# Reading the interface between a minibinder and CheW

The starting design is a 66-residue minibinder that lays two helices and their connecting loop against the chemotaxis protein CheW from a Deltaproteobacteria bacterium. All structures and changes in binding described here are computed, not measured.

Target sequence: MEPDDILLARARLLARIPSEVAVATRRRALVAAIGPQRLGFPLERVVSVRALGRWTPVPHAPAAIVGVAKLDGKVVAVFGGRTWRGLPEEMRADAPVVLLTGRDSPLALLVDSVIDAVDVPDDLPDLRRPGEPWLRAIIDDVLVVDVDRLIDHLSEPR

Starting binder: MEEERRRRRNEKKIREAVEILLRIVRDLGLGAEDEEQIYNVMKILKRWLGSEDSPDEVYEILRRAL

Computed backbone of the complex, before any changes:
Amino acid sequence: MEPDDILLARARLLARIPSEVAVATRRRALVAAIGPQRLGFPLERVVSVRALGRWTPVPHAPAAIVGVAKLDGKVVAVFGGRTWRGLPEEMRADAPVVLLTGRDSPLALLVDSVIDAVDVPDDLPDLRRPGEPWLRAIIDDVLVVDVDRLIDHLSEPR
Amino acid sequence: MEEERRRRRNEKKIREAVEILLRIVRDLGLGAEDEEQIYNVMKILKRWLGSEDSPDEVYEILRRAL
Repeated sequence: MEPDDILLARARLLARIPSEVAVATRRRALVAAIGPQRLGFPLERVVSVRALGRWTPVPHAPAAIVGVAKLDGKVVAVFGGRTWRGLPEEMRADAPVVLLTGRDSPLALLVDSVIDAVDVPDDLPDLRRPGEPWLRAIIDDVLVVDVDRLIDHLSEPR
Repeated sequence: MEEERRRRRNEKKIREAVEILLRIVRDLGLGAEDEEQIYNVMKILKRWLGSEDSPDEVYEILRRAL
């Protein structure tokens, strides 16, 4: 993990402050595409974005865990983004993954692409709904996730 | 008879976990420098396989096999 990258990202966000307005701490989410959908992952939970590389399936894992891979010196569970969204999954070594912080260890989420970042206001109402406990907010067409709720949802035993 | 069936099921689960772990080591190209990560994968595998044995017992079996 590289703390200078996190600090740099925060400094760039703050450098855009209007000259006379006191600015609340701004949070951002990384926007990734999974099929036709845009998902947002709070930047404070993103360790890195990189190619999947070598991976292998694991029998008996929860359905959303498509395998394990060695990423940034760690062996992590790989969650299928398309599997999560009910779409066919296609595993490629060059597929992008978003490496996220978990409670005990990092985990990787396969996505189709990483597109953008969006600001996430602090005071948005929680849009959690049945079947989508991971949903935190919707900003434009981006479904912003609560990462802990997403991990819990995808890691549940069969 | 019931104790022996339970012991046999547990031994099968341990053997399966070791086989899966060895395949992961091979497929990901893990070596001696990855020992801590191999142990962590073993802990994950025990959870997913539902084994009640401690991670250390499975790790010792794997260590002797390597």

On helix 1, binder residues E16 and I20 meet the target's H60 and P59, while I24, D27 and L28 gather around its T56. From the loop, binder D34 forms a salt bridge with target K70. Helix 2 sets Q37 and V41 against target V75, and W48 against target V58, A61, P62 and I65. Throughout, any residue I mention numbered below 50 is the binder's, and any from 54 upward is the target's.

## The connecting loop and the helix flanks

The first variant, D34S, is predicted to bind more weakly than the starting design. Aspartate at this loop position pairs with the positive charge of target K70, whereas serine is shorter and neutral. Losing that salt bridge is a plausible cause, but the variant has no reliable modelled pose, so its contacts are uncertain. D34 stays.

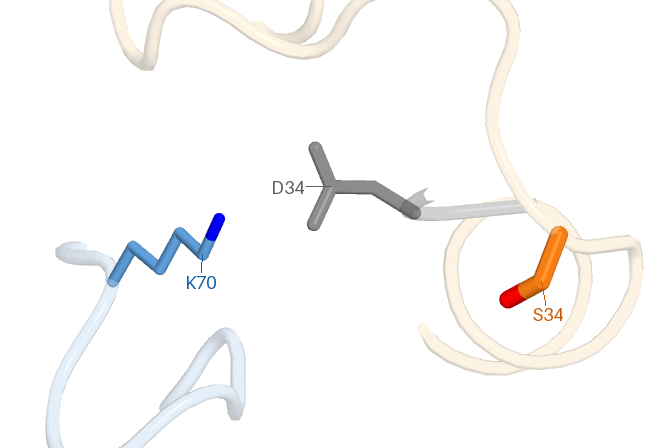
D34S laid onto the earlier design's pose near target K70, with the old side chain gray, the new one orange and target residues blue. The close-ups each come from a single predicted structure, whose polar contacts are dashed; the description keeps to bonds found in a majority of the models.

The predicted outcome of R47D, on helix 2, is better engagement of the target. Neither arginine nor aspartate makes a steady contact with CheW, although elsewhere I24 gains one with target V58. Reversing the charge may act indirectly, but the contacts do not establish how. This variant becomes the current lead.

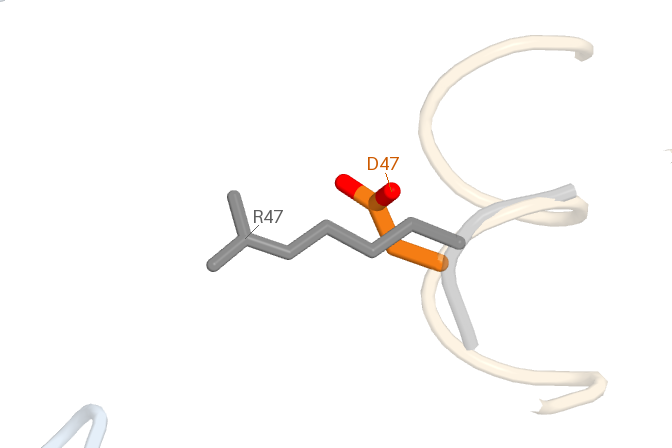
R47D, with no target residue close enough to be drawn.

The expected effect of A17M on affinity is beneficial. This helix 1 position has no lasting target contact before or after. Around it, R23 gains target P59, while I24 loses V58, L30 loses K70 and W48 loses V68. That mixed exchange does not explain the gain, though the longer side chain might alter packing within the binder. A17M is carried forward with R47D.

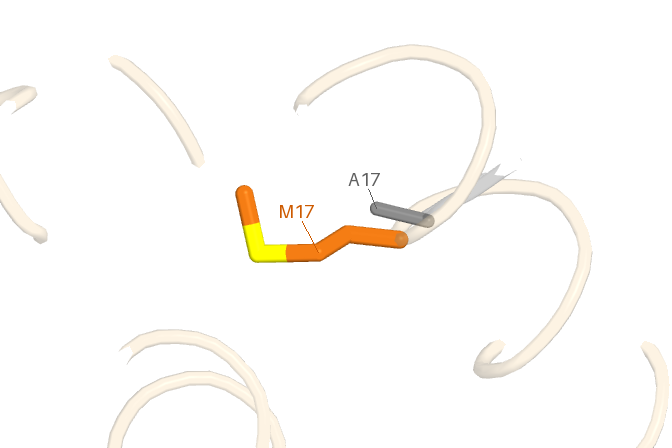
A17M, with no target residue near enough to appear.

With N40G, predicted association with the target seems to hold. Neither residue engages CheW steadily from this spot on helix 2, and the only contact lost is between R23 and target P59. Glycine usually makes a helix less stable, but no cost is apparent here. The current lead keeps N40.

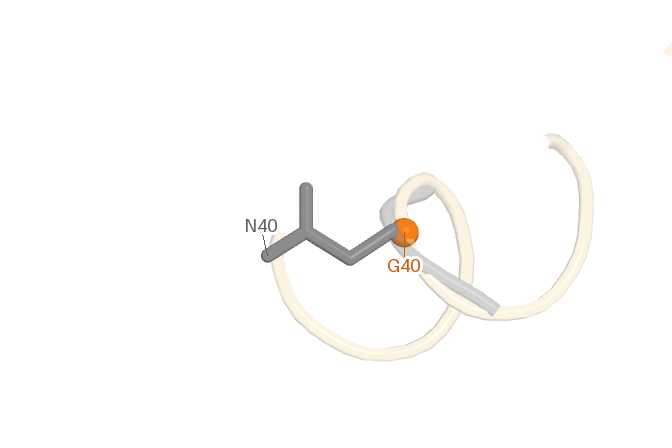
N40G, with no target residue in drawing range.

## Along the helices, by T56, H60 and V75

In this binder, D27K leaves predicted binding about the same. Aspartate, near the end of helix 1, hydrogen-bonds to target T56 and rests against it. Lysine gives up that bond but retains the packing and the backbone hydrogen bond to target R54, while neighboring L28 loses T56 and V68. Apparently neither the negative charge nor the bond to T56 is essential. The replacement is not carried forward.

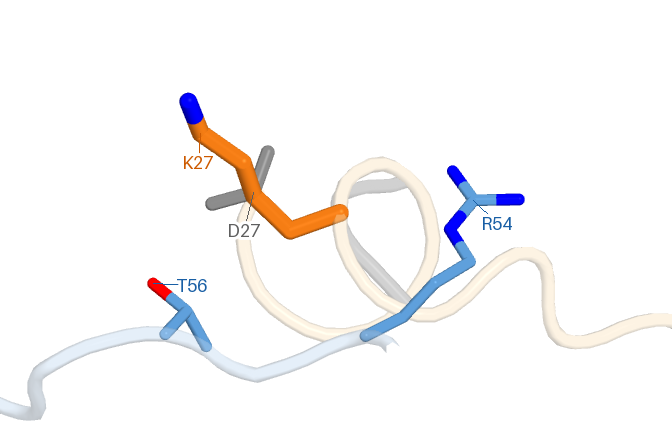
D27K beside target R54 and T56.

The L21M variant is predicted to bind more strongly than the current lead. Leucine and methionine both lack a steady target contact at this helix 1 position, so the contacts offer no explanation. One possibility is that the unbranched, more flexible methionine fits better within the binder. L21M joins R47D and A17M in the current lead.

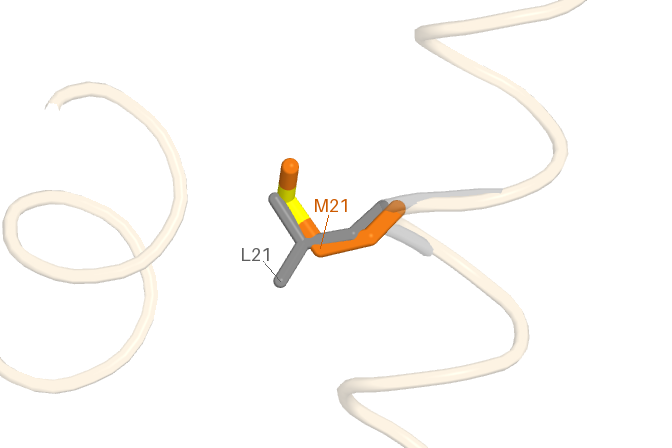
L21M, with no target residue close enough to show.

For E16R, the computed outcome is a loss of engagement. Glutamate on helix 1 both hydrogen-bonds to target H60 and lies against it. Arginine only grazes P59 and H60, and W48 also loses target A77. A carboxylate can accept a hydrogen bond from histidine, whereas arginine is a donor, which probably makes it a poorer partner here. E16 stays.

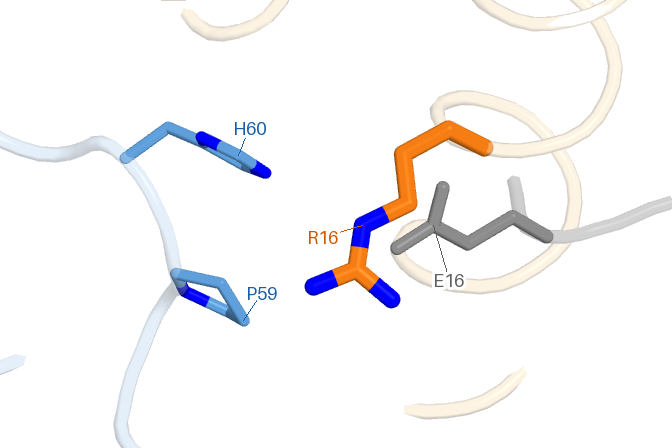
E16R beside target P59 and H60.

K43R has no appreciable expected effect on affinity. It trades one long, positive side chain for another at a helix 2 position where neither maintains contact with CheW. The current lead keeps its lysine.

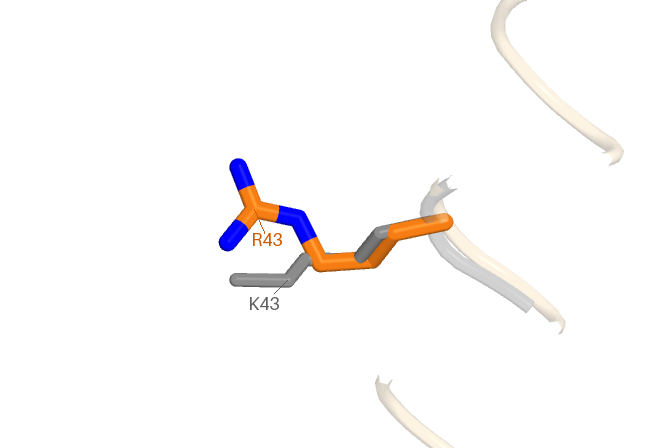
K43R, with no target residue near enough to be drawn.

With I20S, modelled association seems to deteriorate. Isoleucine on helix 1 covers the nonpolar ring of target P59, which the small, polar serine hardly reaches. E16 also stops nestling against target H60. I read this as a need for hydrophobic bulk over the proline, perhaps with a secondary role in steadying the neighboring contact. I20 is retained.

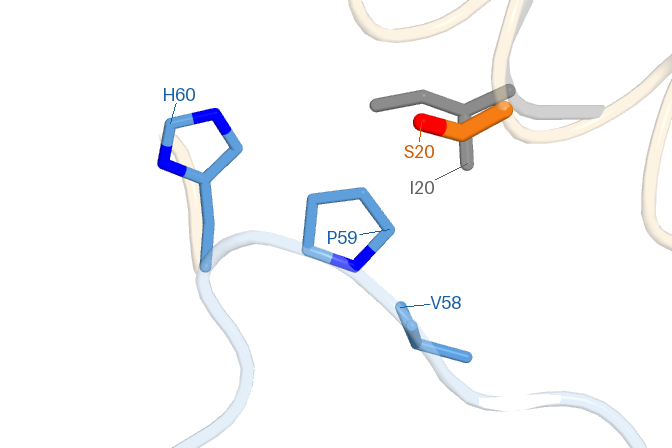
I20S near target V58, P59 and H60.

Q37S reduces this binder's predicted binding. Glutamine on helix 2 lies along target K74 and V75 and hydrogen-bonds to the V75 backbone. Serine keeps that bond and still touches V75, but no longer reaches K74. Glutamine's length therefore seems to contribute something that a hydrogen bond alone cannot supply. Q37 stays.

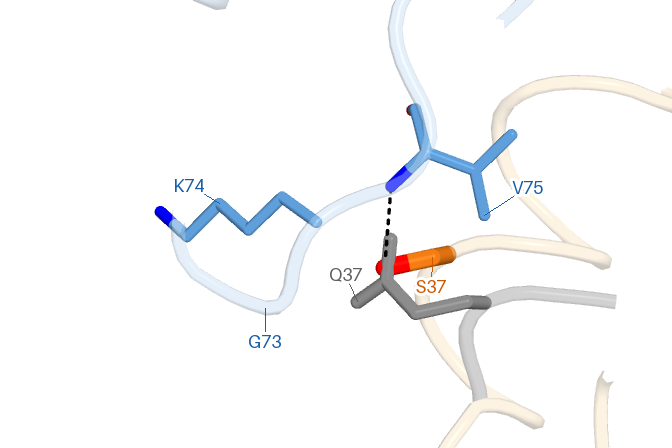
Q37S beside target G73, K74 and V75.

The I14A variant is expected to bind about as strongly as the current lead. Neither side chain has a stable contact with the target from this part of helix 1, so the isoleucine's extra bulk appears to add little. The current lead is unchanged.

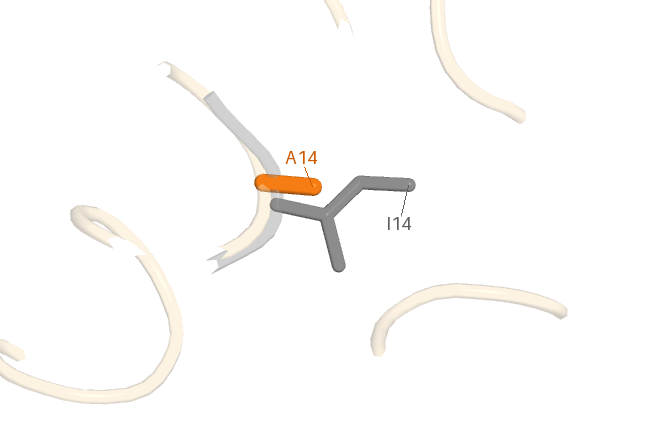
I14A, with no target residue close enough to appear.

## The end of helix 1, around T56 and V68

The predicted outcome of L28S is weaker engagement. Leucine sits among target R54, W55, T56, V68, A69 and V75, a largely nonpolar setting, while serine touches only K70. R26 and D27 lose their backbone hydrogen bonds to R54, and D27 leaves T56.

There are gains too: D27 forms a salt bridge and packs with R54, and I20 reaches V58. These apparently cannot make up for the missing leucine and the disturbed helix end, so L28 stays.

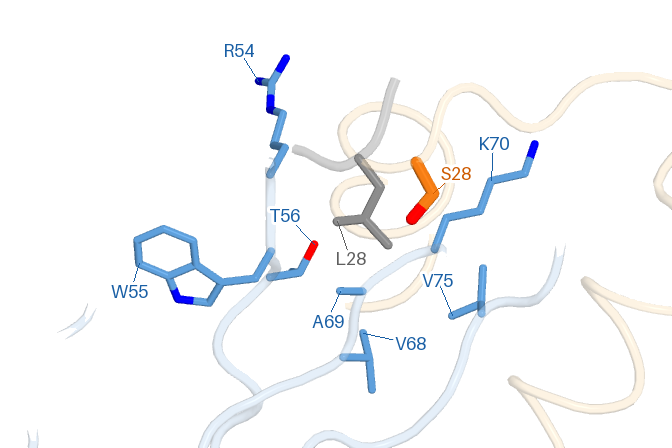
L28S among target R54, W55, T56, V68, A69, K70 and V75.

The expected effect of I24Y on affinity is strongly detrimental. Isoleucine fits against target T56, V58 and V68, a good match for a compact aliphatic group. The tyrosine variant cannot be placed on CheW with confidence. A large ring with a polar tip may overcrowd this spot, though without a dependable pose that remains a guess. I24 is kept.

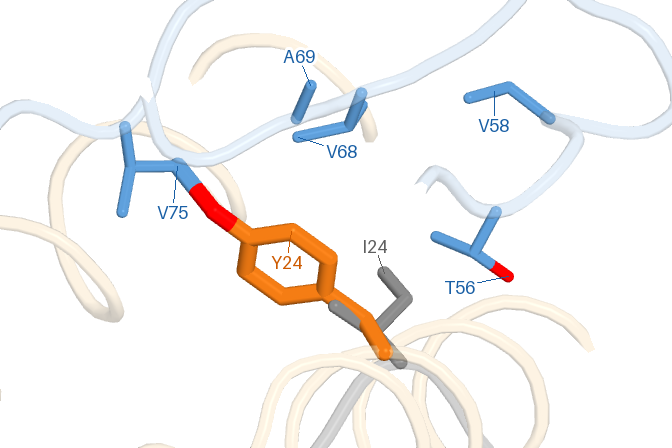
I24Y near target T56, V58, V68, A69 and V75.

With L28T, predicted association seems to deteriorate sharply. Threonine touches target K70 and V75 and makes a backbone hydrogen bond to K70, but gives up leucine's contacts with R54, W55, T56, V68 and A69. The surrounding gains and losses match those of L28S.

Both results suggest that a short, polar side chain cannot fill this site. The contacts do not explain why threonine fares worse than serine. The current lead keeps L28.

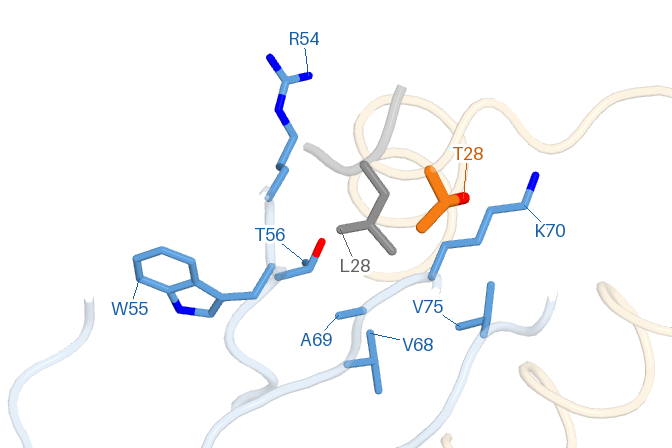
L28T among target R54, W55, T56, V68, A69, K70 and V75.

In this binder, D27F greatly reduces predicted binding. Phenylalanine keeps the backbone bond to target R54, stays against T56 and adds W55, but cannot hydrogen-bond to T56. Meanwhile, R26 loses its backbone bond to R54 and L28 loses V68.

The tolerated lysine also gave up the T56 bond and the L28 contact with V68, so those losses are unlikely to be the whole cause. More plausibly, the rigid ring unsettles the helix end where a flexible chain can adapt. D27 stays.

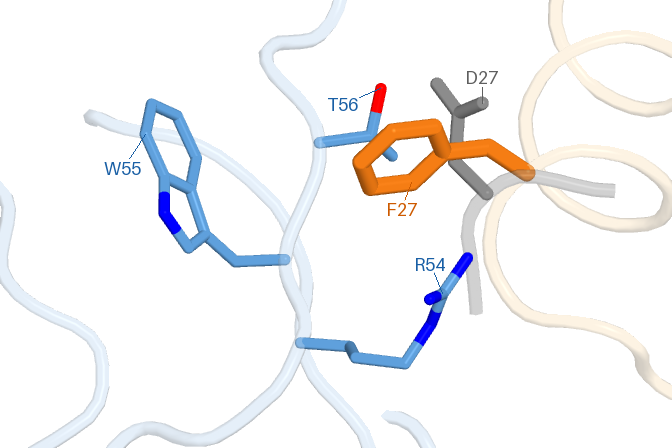
D27F beside target R54, W55 and T56.

## Helix 2 and the connecting loop

The W48Q variant is predicted to bind far more weakly than the current lead. Tryptophan on helix 2 spreads across target V58, H60, A61, P62, I65 and A77. Glutamine merely brushes H60, and L28 loses V75 as well. This broad, mostly hydrophobic patch seems poorly served by a narrow, polar side chain. W48 is retained.

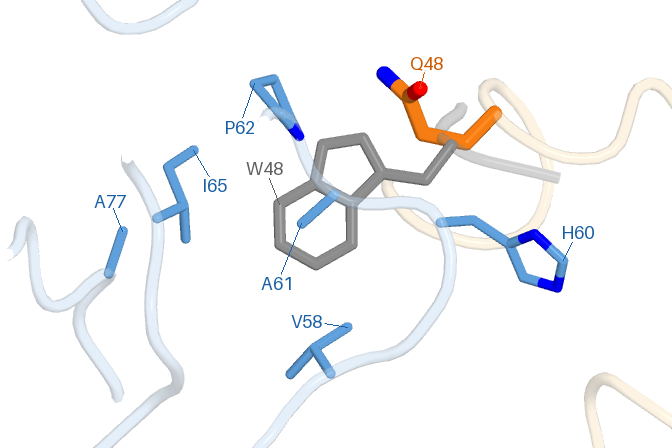
W48Q at target V58, H60, A61, P62, I65 and A77.

For L30R, the computed outcome is a large loss of engagement. Leucine in the loop leans on target V75, and the arginine variant yields no trustworthy pose. A positive charge could be unwelcome beside that nonpolar valine and the nearby target K70, but this is inference from chemistry alone. L30 stays.

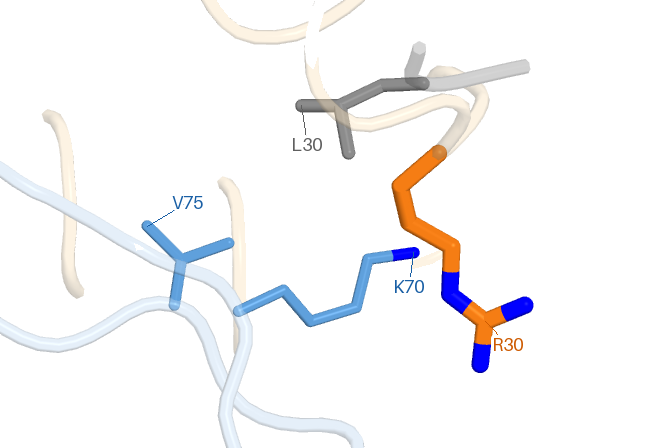
L30R near target K70 and V75.

The expected effect of E33Y on affinity is severely detrimental. Neither residue holds a steady target contact from this loop position, yet the binder shifts on CheW. E16 loses its packing with target H60, and R26 and D27 lose their backbone bonds to R54. The replacement may change the loop's shape or the charge balance, though the contacts do not reveal what triggers the shift. E33 is kept.

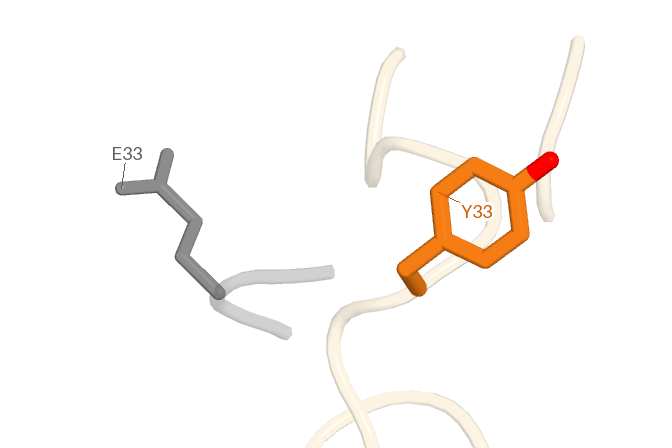
E33Y with the old binder laid onto the new pose, and no target residue close enough to be drawn.

With W48F, modelled association seems to fall off steeply. Phenylalanine preserves the contacts with target V58, A61, P62 and I65, but misses H60 and A77. Taken with W48Q, this suggests that being aromatic and hydrophobic is not enough, and that the full reach of tryptophan's fused rings matters. W48 stays.

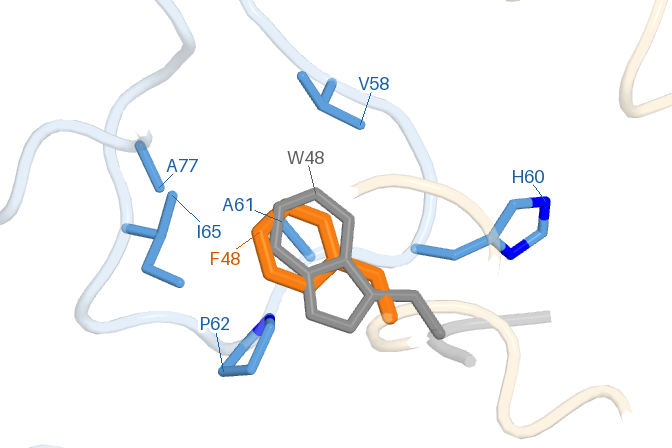
W48F at target V58, H60, A61, P62, I65 and A77.

## The resulting design

The best design overall carries A17M, L21M and R47D. It is predicted to bind far better than the starting design, and its interface is modelled with confidence. None of these replacements contacts the target steadily, so their benefit is presumably indirect.

Final binder: MEEERRRRRNEKKIREMVEIMLRIVRDLGLGAEDEEQIYNVMKILKDWLGSEDSPDEVYEILRRAL

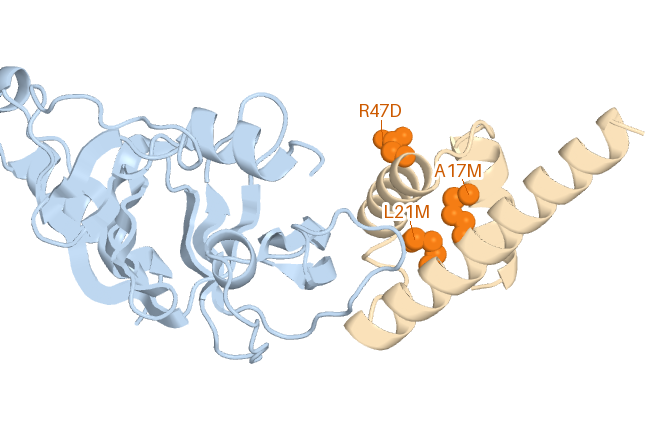
The whole final complex, with the target pale blue, the binder pale orange and the side chains that differ from the start as orange spheres.

## What CheW wants from a binder

The predictions favor well-fitted hydrophobic side chains at the heart of the interface. That means tryptophan at binder position 48 to span the patch from target V58 to A77, and leucine at 28 amid W55, T56, V68 and V75. It also means isoleucine at 24 against T56, V58 and V68, isoleucine at 20 over P59, and leucine at 30 beside V75.

Around these, they favor glutamate at 16 for target H60, a glutamine at 37 long enough to reach K74 and, less certainly, aspartate at 34 for K70. Position 27 accepts aspartate or lysine. Away from direct contact, methionines at 17 and 21 and aspartate at 47 are favored, while the replacements tried at 14, 40 and 43 make little difference.

The predictions argue against small polar residues at 20 and 28, glutamine or even phenylalanine at 48, and arginine at 16 or 30. They also disfavor the aromatic rings tried at 24, 27 and 33, the last of which displaces the binder without any steady target contact of its own.